Interviewer: The target is an alphaproteobacterial protein containing a 4-fold beta flower domain, and the binder is an antibody Fv.

Target sequence: MDFFDKGGKATCYTPDGEHLYGWTGKPVGYFSDDRVYAFNGKLLGWFSDGWLYDRKNKPALFSSDASGGPTKPVLSVLPVKSVRSVRPIKSVRQVAHVRPVKSLSWSQYSSALYFQQ

Starting heavy chain (HC) and light chain (LC), each numbered sequentially: VH: DVQLQESGPSLVKPSQTLSLTCSVTGDSISNKYYSWIRKFPGNRLEYMGYVWGKTSTYYNPSLKSRISITRDTSKNQYYLDLNSVTTEDTATYYCANLRKGYWGQGTLVTVSA VL: DIVLTQSPATLSVTPGNSVSLSCRASQSISDFLHWYQQKSHESPRLLIKYANTLQSGIPSRFSGSGSGTDFTLSINSVETEDFGMYFCQQSQEMPFTFGGGTKLEIK

This is the structural model for those sequences.
């Protein structure tokens, strides 16, 4: 599943439904249930209805089939995916705060910066 | 405890549609990654495809004109439809969550006149 | 498609001895290789994921090694319950592909 930013640029993808990678093959995060985490254990947000939401529950990145978020832009051409690197060890996860009220406003982290929140 | 179980006909005639159901218990299929895999006589395994989320799908190019994978979250079920079957589609069919290593028992489907 | 070549096709072993099973990929797959056991009339059982990570509930006599194109499943002190088919599977790119299998049988 491929994810795009508000400009329609391919930002990350998951080959296995668990781990998230950049197009350079760099591991950037992973899913635990409906939550998204960095490998250092920081909560990044939630995944639902094809959207990656940030920590304030604002839509940041989307799949082509995503629904219930802001209007999706025209998608840019997908670059070639590089060979993926080995994942780092997953640190102890942050305790997730209560998911905030859903926003229809684009996240300020609608880019690769989603993984650096 | 997560369990997957395939169900459907064990015999299908050539040119018909093969239709199978995967029933999932012990986990919600919402936003989950599930796949269909088949094993031919002679122990050759073929990855058929997946559905994830509402409409995110992948179909093996070898099957893409004949295959459809769908789901019903209210029944917690996945479905496989394979159109225009031939005797070469005789195989044991599995549903799986490959991320967790969960596989169903498999169901043998024979395509025969 | 990425081709996985398993060798040997059949491996005969006396229980108590150790064995190694090979899987070679037609191109680099990093560590995106997984090992399954399948006994007659059973579903595949995941043993090792990501080349060397032992799946929960799998005995420690199983281990995996390798990266890139060459991968090995090792079984120390084979037990009678270990006989059956072993498959490797890659998840580097779609479609996912499986090796042709190695049959482990009693000598």
């Amino acid at each position: 599943m491929d994810f795009f930013d508000k400009g329609g640029k391919a930002t990350c993808y998951t080959p296995d439904g668990e781990h998230l990678y950049g197009w350079t093959g760099k591991p950037v995060g992973y899913f635990s249930d409906d939550r998204v985490y960095a490998f250092n254990g920081k909560l990044l947000g939630w995944f639902s209805d094809g959207w990656l939401y940030d920590r304030k529950n604002k839509p940041a990145l989307f799949s082509s089939d995503a629904s219930g978020g802001p209007t999706k832009p025209v998608l840019s051409v997908l670059p070639v995916k590089s060979v993926r690197s080995v994942r780092p060890i997953k640190s102890v996860r942050q305790v997730a705060h209560v998911r905030p009220v859903k926003s229809l406003s684009w996240s300020q982290y609608s880019s690769a910066l989603y993984f650096q929140q | 405890d997560v369990q997957l179980q395939e169900s459907g006909p064990s015999l299908v005639k050539p040119s018909q549609t093969l239709s199978l159901t995967c029933s999932v218990t012990g986990d919600s299929i919402s936003n989950k990654y599930y796949s269909w895999i088949r094993k031919f006589p002679g122990n050759r395994l073929e990855y058929m495809g997946y559905v994830w989320g509402k409409t995110s799908t992948y179909y093996n190019p070898s099957l893409k004109s004949r295959i459809s994978i769908t789901r019903d979250t209210s029944k917690n079920q996945y479905y496989l439809d394979l159109n225009s079957v031939t005797t070469e589609d005789t195989a044991t069919y599995y549903c799986a969550n490959l991320r967790k290593g969960y596989w169903g028992q498999g169901t043998l489907v024979t395509v025969s006149a | 498609d990425i081709v996985l070549t398993q060798s040997p096709a059949t491996l005969s072993v006396t229980p108590g001895n150790s064995v190694s099973l090979s899987c070679r990929a037609s191109q680099s797959i990093s560590d995106f290789l997984h090992w399954y056991q399948q006994k007659s009339h059973e579903s595949p059982r995941l043993l090792i994921k990501y080349a060397n990570t032992l799946q929960s509930g799998i005995p420690s006599r199983f281990s995996g090694s390798g990266s890139g194109t060459d991968f090995t499943l090792s079984i120390n002190s084979v037990e009678t319950e270990d006989f059956g088919m072993y498959f490797c599977q890659q998840s580097q790119e779609m479609p996912f592909t499986f090796g042709g299998g190695t049959k482990l049988e009693i000598k």

What is the site like?

Designer: It combines strands and loops. The HC meets hydrophobic Met1, Phe31 and Phe47 and several acidic residues, while the LC faces Asp16, His19, Tyr21, Arg84 and Arg87. All structures and binding outcomes here are predictions, with no measurements behind them.

Interviewer: LC F32W changes a ring resting on the target's Tyr21 and Arg84. Might this mutant be expected to bind more poorly?

Designer: No, it is predicted to bind better, and it becomes the current lead. Tryptophan also reaches the target's Pro15, Asp16 and Arg87, so broader packing probably helps.

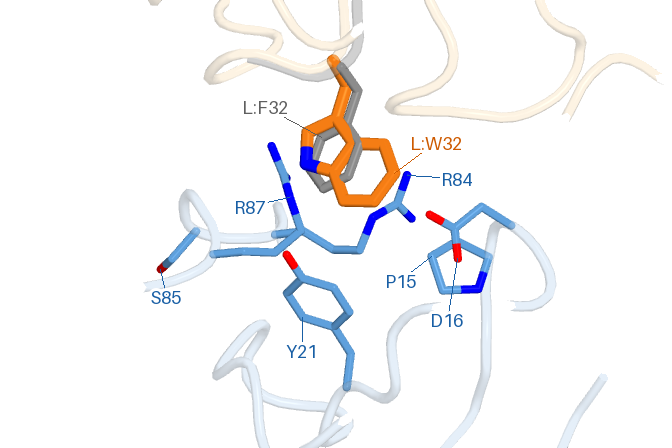
LC F32W near target Pro15, Asp16, Tyr21, Arg84 and Arg87, with the old side chain gray, the new orange and the target blue. Only one of the repeated predictions is pictured each time, with dashes for its possible hydrogen bonds; some don't hold up in repeat predictions, and the text doesn't count them.

Interviewer: LC Y50P replaces a tyrosine that hydrogen-bonds to the target's Asp16 and lies against His19 and Arg87. Does the mutant lose predicted affinity?

Designer: Yes, a great deal, and no reliable pose emerges. Proline lacks the aromatic face and hydroxyl, and may distort the loop.

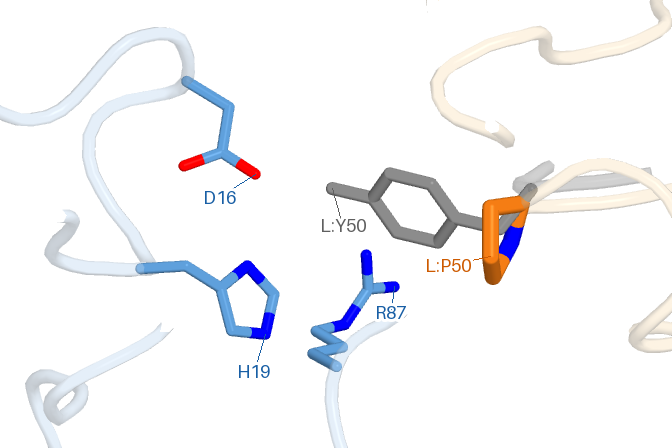
LC Y50P with target Asp16, His19 and Arg87.

Interviewer: HC S56V changes a serine grazing the target's Met1 and Asp65, while LC W32F restores the phenylalanine. Can this mutant out-bind the current lead?

Designer: Yes, in the prediction, and it takes over. Valine packs against Met1 and Asp65, while phenylalanine keeps all of tryptophan's packing partners except Arg87. Only S56V now differs from the start, so valine earns the gain over that design, probably by covering Met1 better.

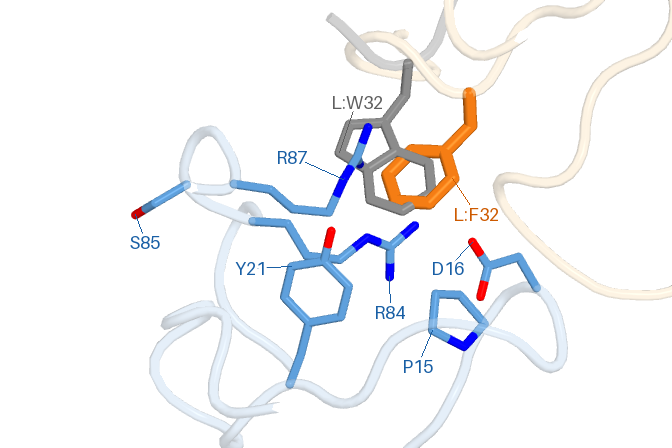
LC W32F with target Pro15, Asp16, Tyr21, Arg84 and Arg87.

Interviewer: Take HC S30K, HC Y33F and LC D31N. Ser30 has no stable contact, Tyr33 touches the target's Gly17, and Asp31 forms a salt bridge with its Arg87. Do they strengthen the modelled hold?

Designer: No, it gets much weaker, and the pose moves. Lys30 finds no lasting partner, Phe33 touches the target's Asp16 and Gly17, and Asn31 rests on its Val86. The lost salt bridge is a plausible cause, though no mutation is isolated.

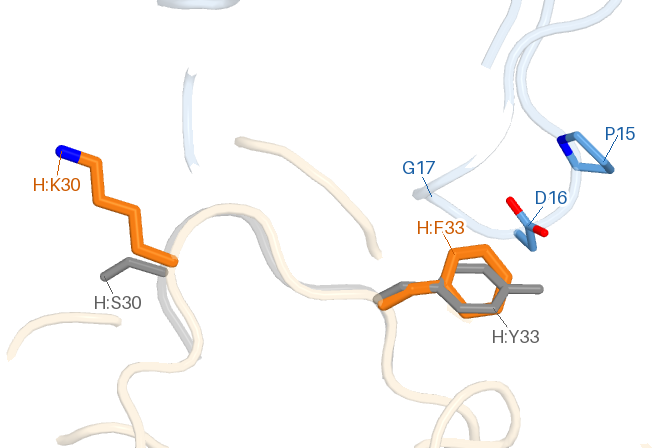
HC Y33F and S30K, overlaid near target Pro15, Asp16 and Gly17.

Interviewer: HC Asn31 leans on the target's Ser48. True or false: N31D would cost some binding.

Designer: False; predicted binding is retained, and the current lead stays. Aspartate still touches Ser48 but lies near the target's Asp34 and Asp49. Any repulsion seems tolerable.

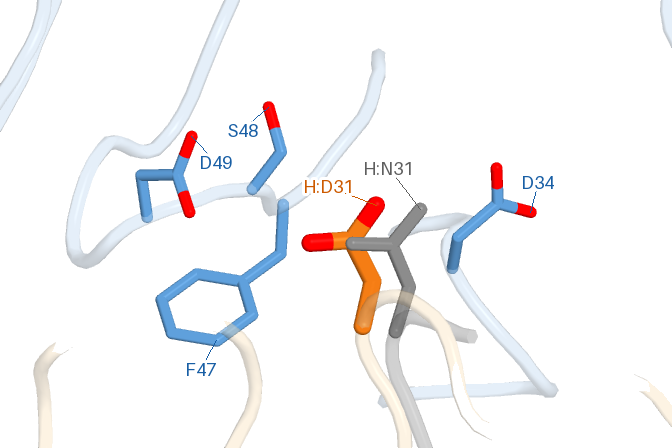
HC N31D with target Asp34, Ser48 and Asp49.

Interviewer: HC Lys32 touches the target's Asp33, and HC Val56 its Met1 and Asp65. What is the expected outcome of K32R with V56H?

Designer: Likely far worse than the current lead. Arginine forms a salt bridge with Asp33, and histidine keeps valine's partners while hydrogen-bonding to Asp65. HC Arg99 loses its bond to the Asp33 backbone, but the contacts don't readily explain so large a drop.

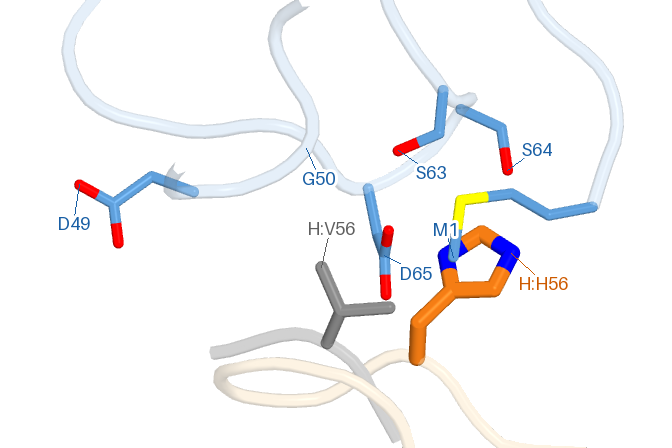
HC V56H with target Met1, Asp49 and Asp65.

Interviewer: HC K54S changes a lysine now only brushing the target's Asp49, and LC S91V a serine against its Asp16. Might we expect poorer binding?

Designer: No, it should improve, and both mutations are carried forward. Ser54 hydrogen-bonds to Asp49, and Val91 packs on Asp16. A short donor may suit Asp49 better than a flexible lysine, but either mutation could be responsible.

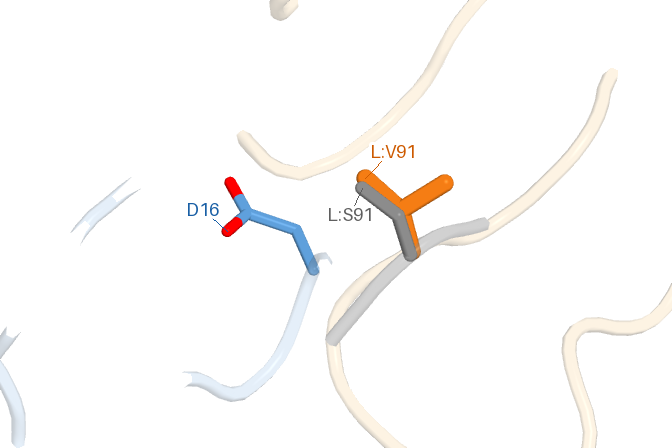
LC S91V with target Asp16.

Interviewer: HC Trp52 spans the target's Met1, Gly17, Phe31 and Phe47, and LC Val91 meets its Asp16. Does HC W52V with LC V91G lose affinity?

Designer: Yes, the predicted loss is large, with no dependable pose. Both side chains shrink, probably leaving gaps, though their effects can't be separated.

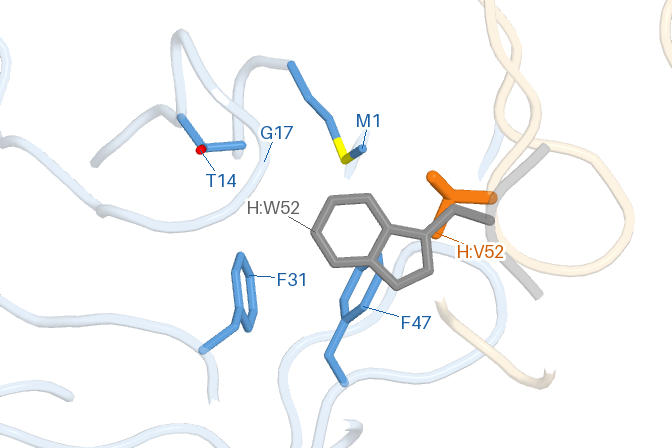
HC W52V with target Met1, Gly17, Phe31 and Phe47.

Interviewer: Consider HC Y33F, W52F and V56S. Tyr33 touches the target's Gly17, Trp52 its hydrophobic patch, and Val56 its Met1. Can this mutant beat the current lead?

Designer: No, it is predicted to fall far short. The pose shifts, and Phe33 meets the target's Met1, Thr14 and Gly17. Phe52 keeps only Met1 and Phe47, while Ser56 hardly reaches Met1 or Asp65. Thinner coverage of the patch may be responsible.

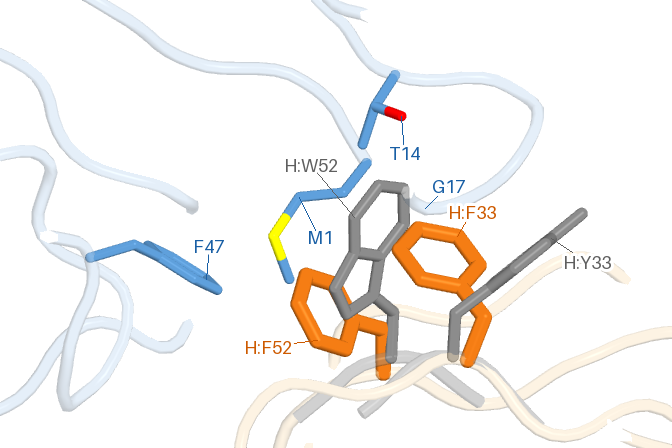
HC W52F and Y33F, overlaid near target Met1, Thr14, Gly17 and Phe47.

Interviewer: HC Arg99 hydrogen-bonds to the target's backbone at Gly17 and Asp33 and touches Glu18. LC Tyr50 bonds to its Asp16, Glu18 and His19. Does HC R99Y with LC Y50P strengthen binding?

Designer: No, predicted binding is far weaker, without a trustworthy pose. Y50P was very damaging alone, so this says little about tyrosine at 99.

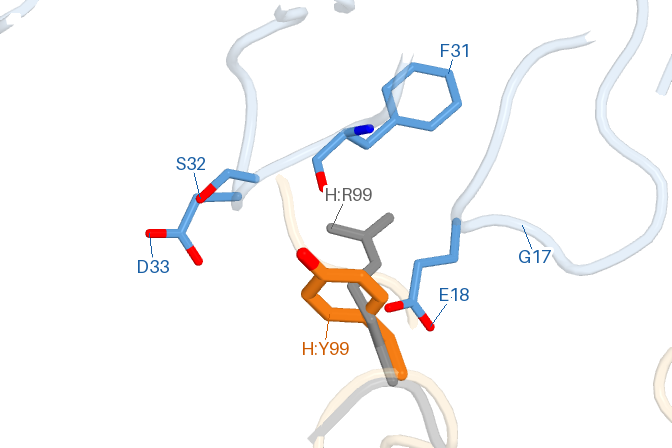
HC R99Y, overlaid near target Gly17, Glu18 and Asp33.

Interviewer: LC Phe96 sits against the target's Asp16. True or false: F96L would cost binding.

Designer: True, heavily so in the prediction. Leucine makes no lasting target contact, and LC Tyr50 loses its bond to the target's Glu18. Reaching Asp16 from here apparently takes a large ring.

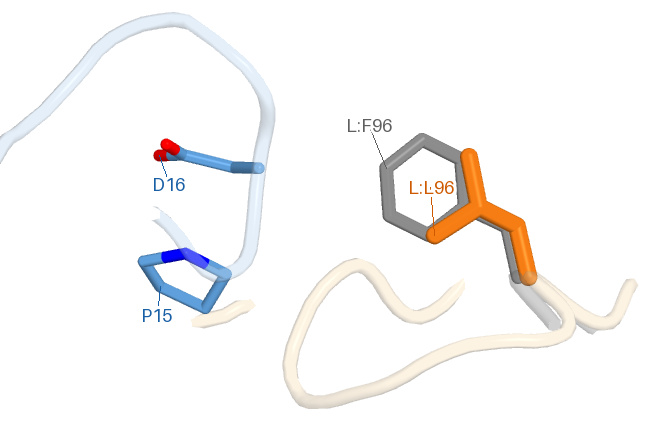
LC F96L with target Pro15 and Asp16.

Interviewer: In the current lead, HC Asn31 touches the target's Asp34. What is expected from N31D in this background?

Designer: Likely comparable binding, so it isn't adopted. Aspartate again rests on the target's Ser48, near Asp34 and Asp49, suggesting a forgiving position.

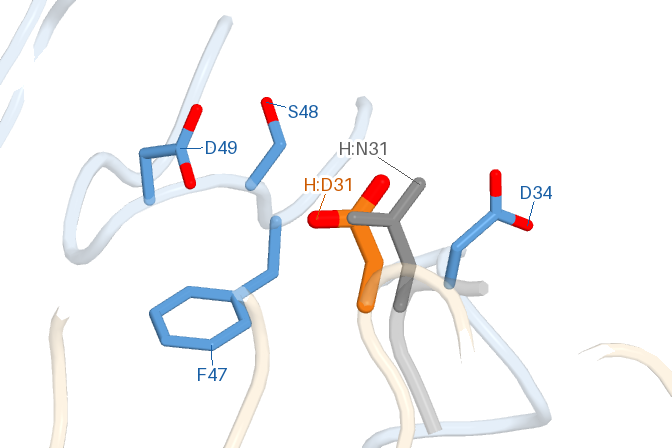
HC N31D with target Asp34, Ser48 and Asp49.

Interviewer: HC W52S replaces the ring lying on the target's Met1, Gly17, Phe31 and Phe47. Might binding be poorer?

Designer: Yes, much poorer binding is expected, and no convincing pose is found. This mutation isolates Trp52: a small polar serine presumably cannot cover that hydrophobic surface.

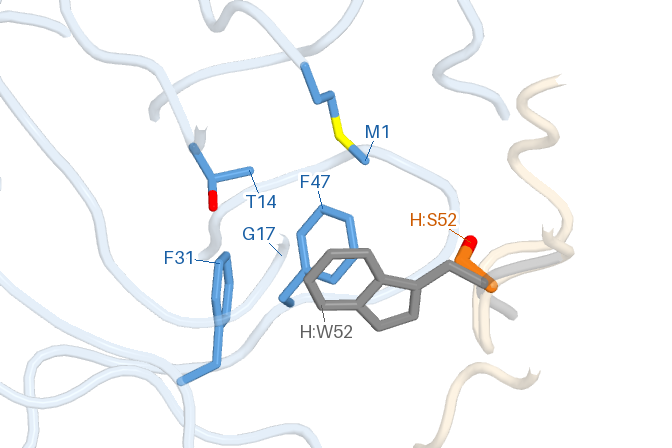
HC W52S, overlaid near target Met1, Gly17, Phe31 and Phe47.

Interviewer: Take LC S30N, Q92N and F96W. Ser30 has no steady partner, Gln92 hydrogen-bonds to the target's Arg84, and Phe96 touches its Asp16. Is affinity lost?

Designer: No, predicted affinity rises, making this the current lead. Asn30 skims Arg84, and Asn92 preserves the bonds to it. Trp96 keeps Asp16 and hydrogen-bonds to the target's Pro15 backbone. That bond, which phenylalanine cannot make, may help, but the credit belongs to the set.

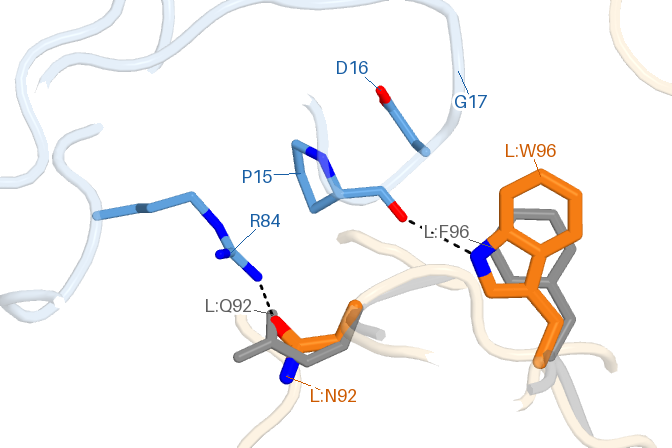
LC Q92N and F96W with target Pro15, Asp16 and Arg84.

Interviewer: LC V91A and N92D change the valine on the target's Asp16 and the asparagine bonded to its Arg84. Can this mutant out-bind the current lead?

Designer: No, the prediction has it falling short. Alanine still touches Asp16, and aspartate trades the hydrogen bonds for a salt bridge with Arg84. That charge pair may not repay the lost bonds and bulk.

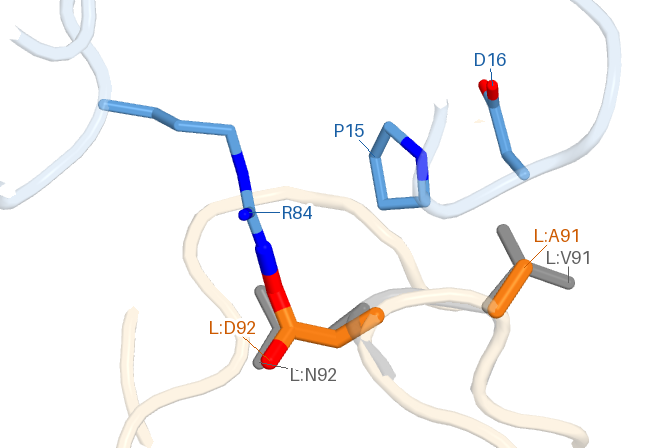
LC N92D and V91A with target Pro15, Asp16 and Arg84.

Interviewer: Which design is best overall?

Designer: The one with HC K54S and S56V plus LC S30N, S91V, Q92N and F96W. It is predicted to bind far better than the start, with a confidently modelled interface.

Its sequence is: VH: DVQLQESGPSLVKPSQTLSLTCSVTGDSISNKYYSWIRKFPGNRLEYMGYVWGSTVTYYNPSLKSRISITRDTSKNQYYLDLNSVTTEDTATYYCANLRKGYWGQGTLVTVSA VL: DIVLTQSPATLSVTPGNSVSLSCRASQSINDFLHWYQQKSHESPRLLIKYANTLQSGIPSRFSGSGSGTDFTLSINSVETEDFGMYFCQQVNEMPWTFGGGTKLEIK

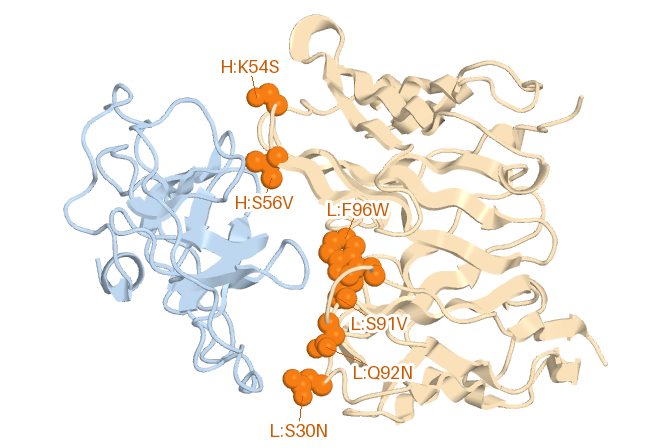
The final complex, with the target pale blue, the binder pale orange and side chains that differ from the start as orange spheres.

Interviewer: What does this target want from a binder?

Designer: The predictions favor large aromatics at the core: HC Trp52 on the target's hydrophobic patch, LC Tyr50 beside its Asp16, Glu18 and His19, and rings at LC 32 and 96 around Pro15 and Asp16. They also favor valine at HC 56, against the target's Met1.

With less certainty, they support LC Val91 on the target's Asp16, HC Ser54 and LC Asn92 bonding to its Asp49 and Arg84, and LC Asp31 paired with its Arg87. HC 31 accepts asparagine or aspartate. The predictions argue against shrinking HC 52 or LC 96, putting proline at LC 50, or assuming that an added salt bridge will improve predicted binding.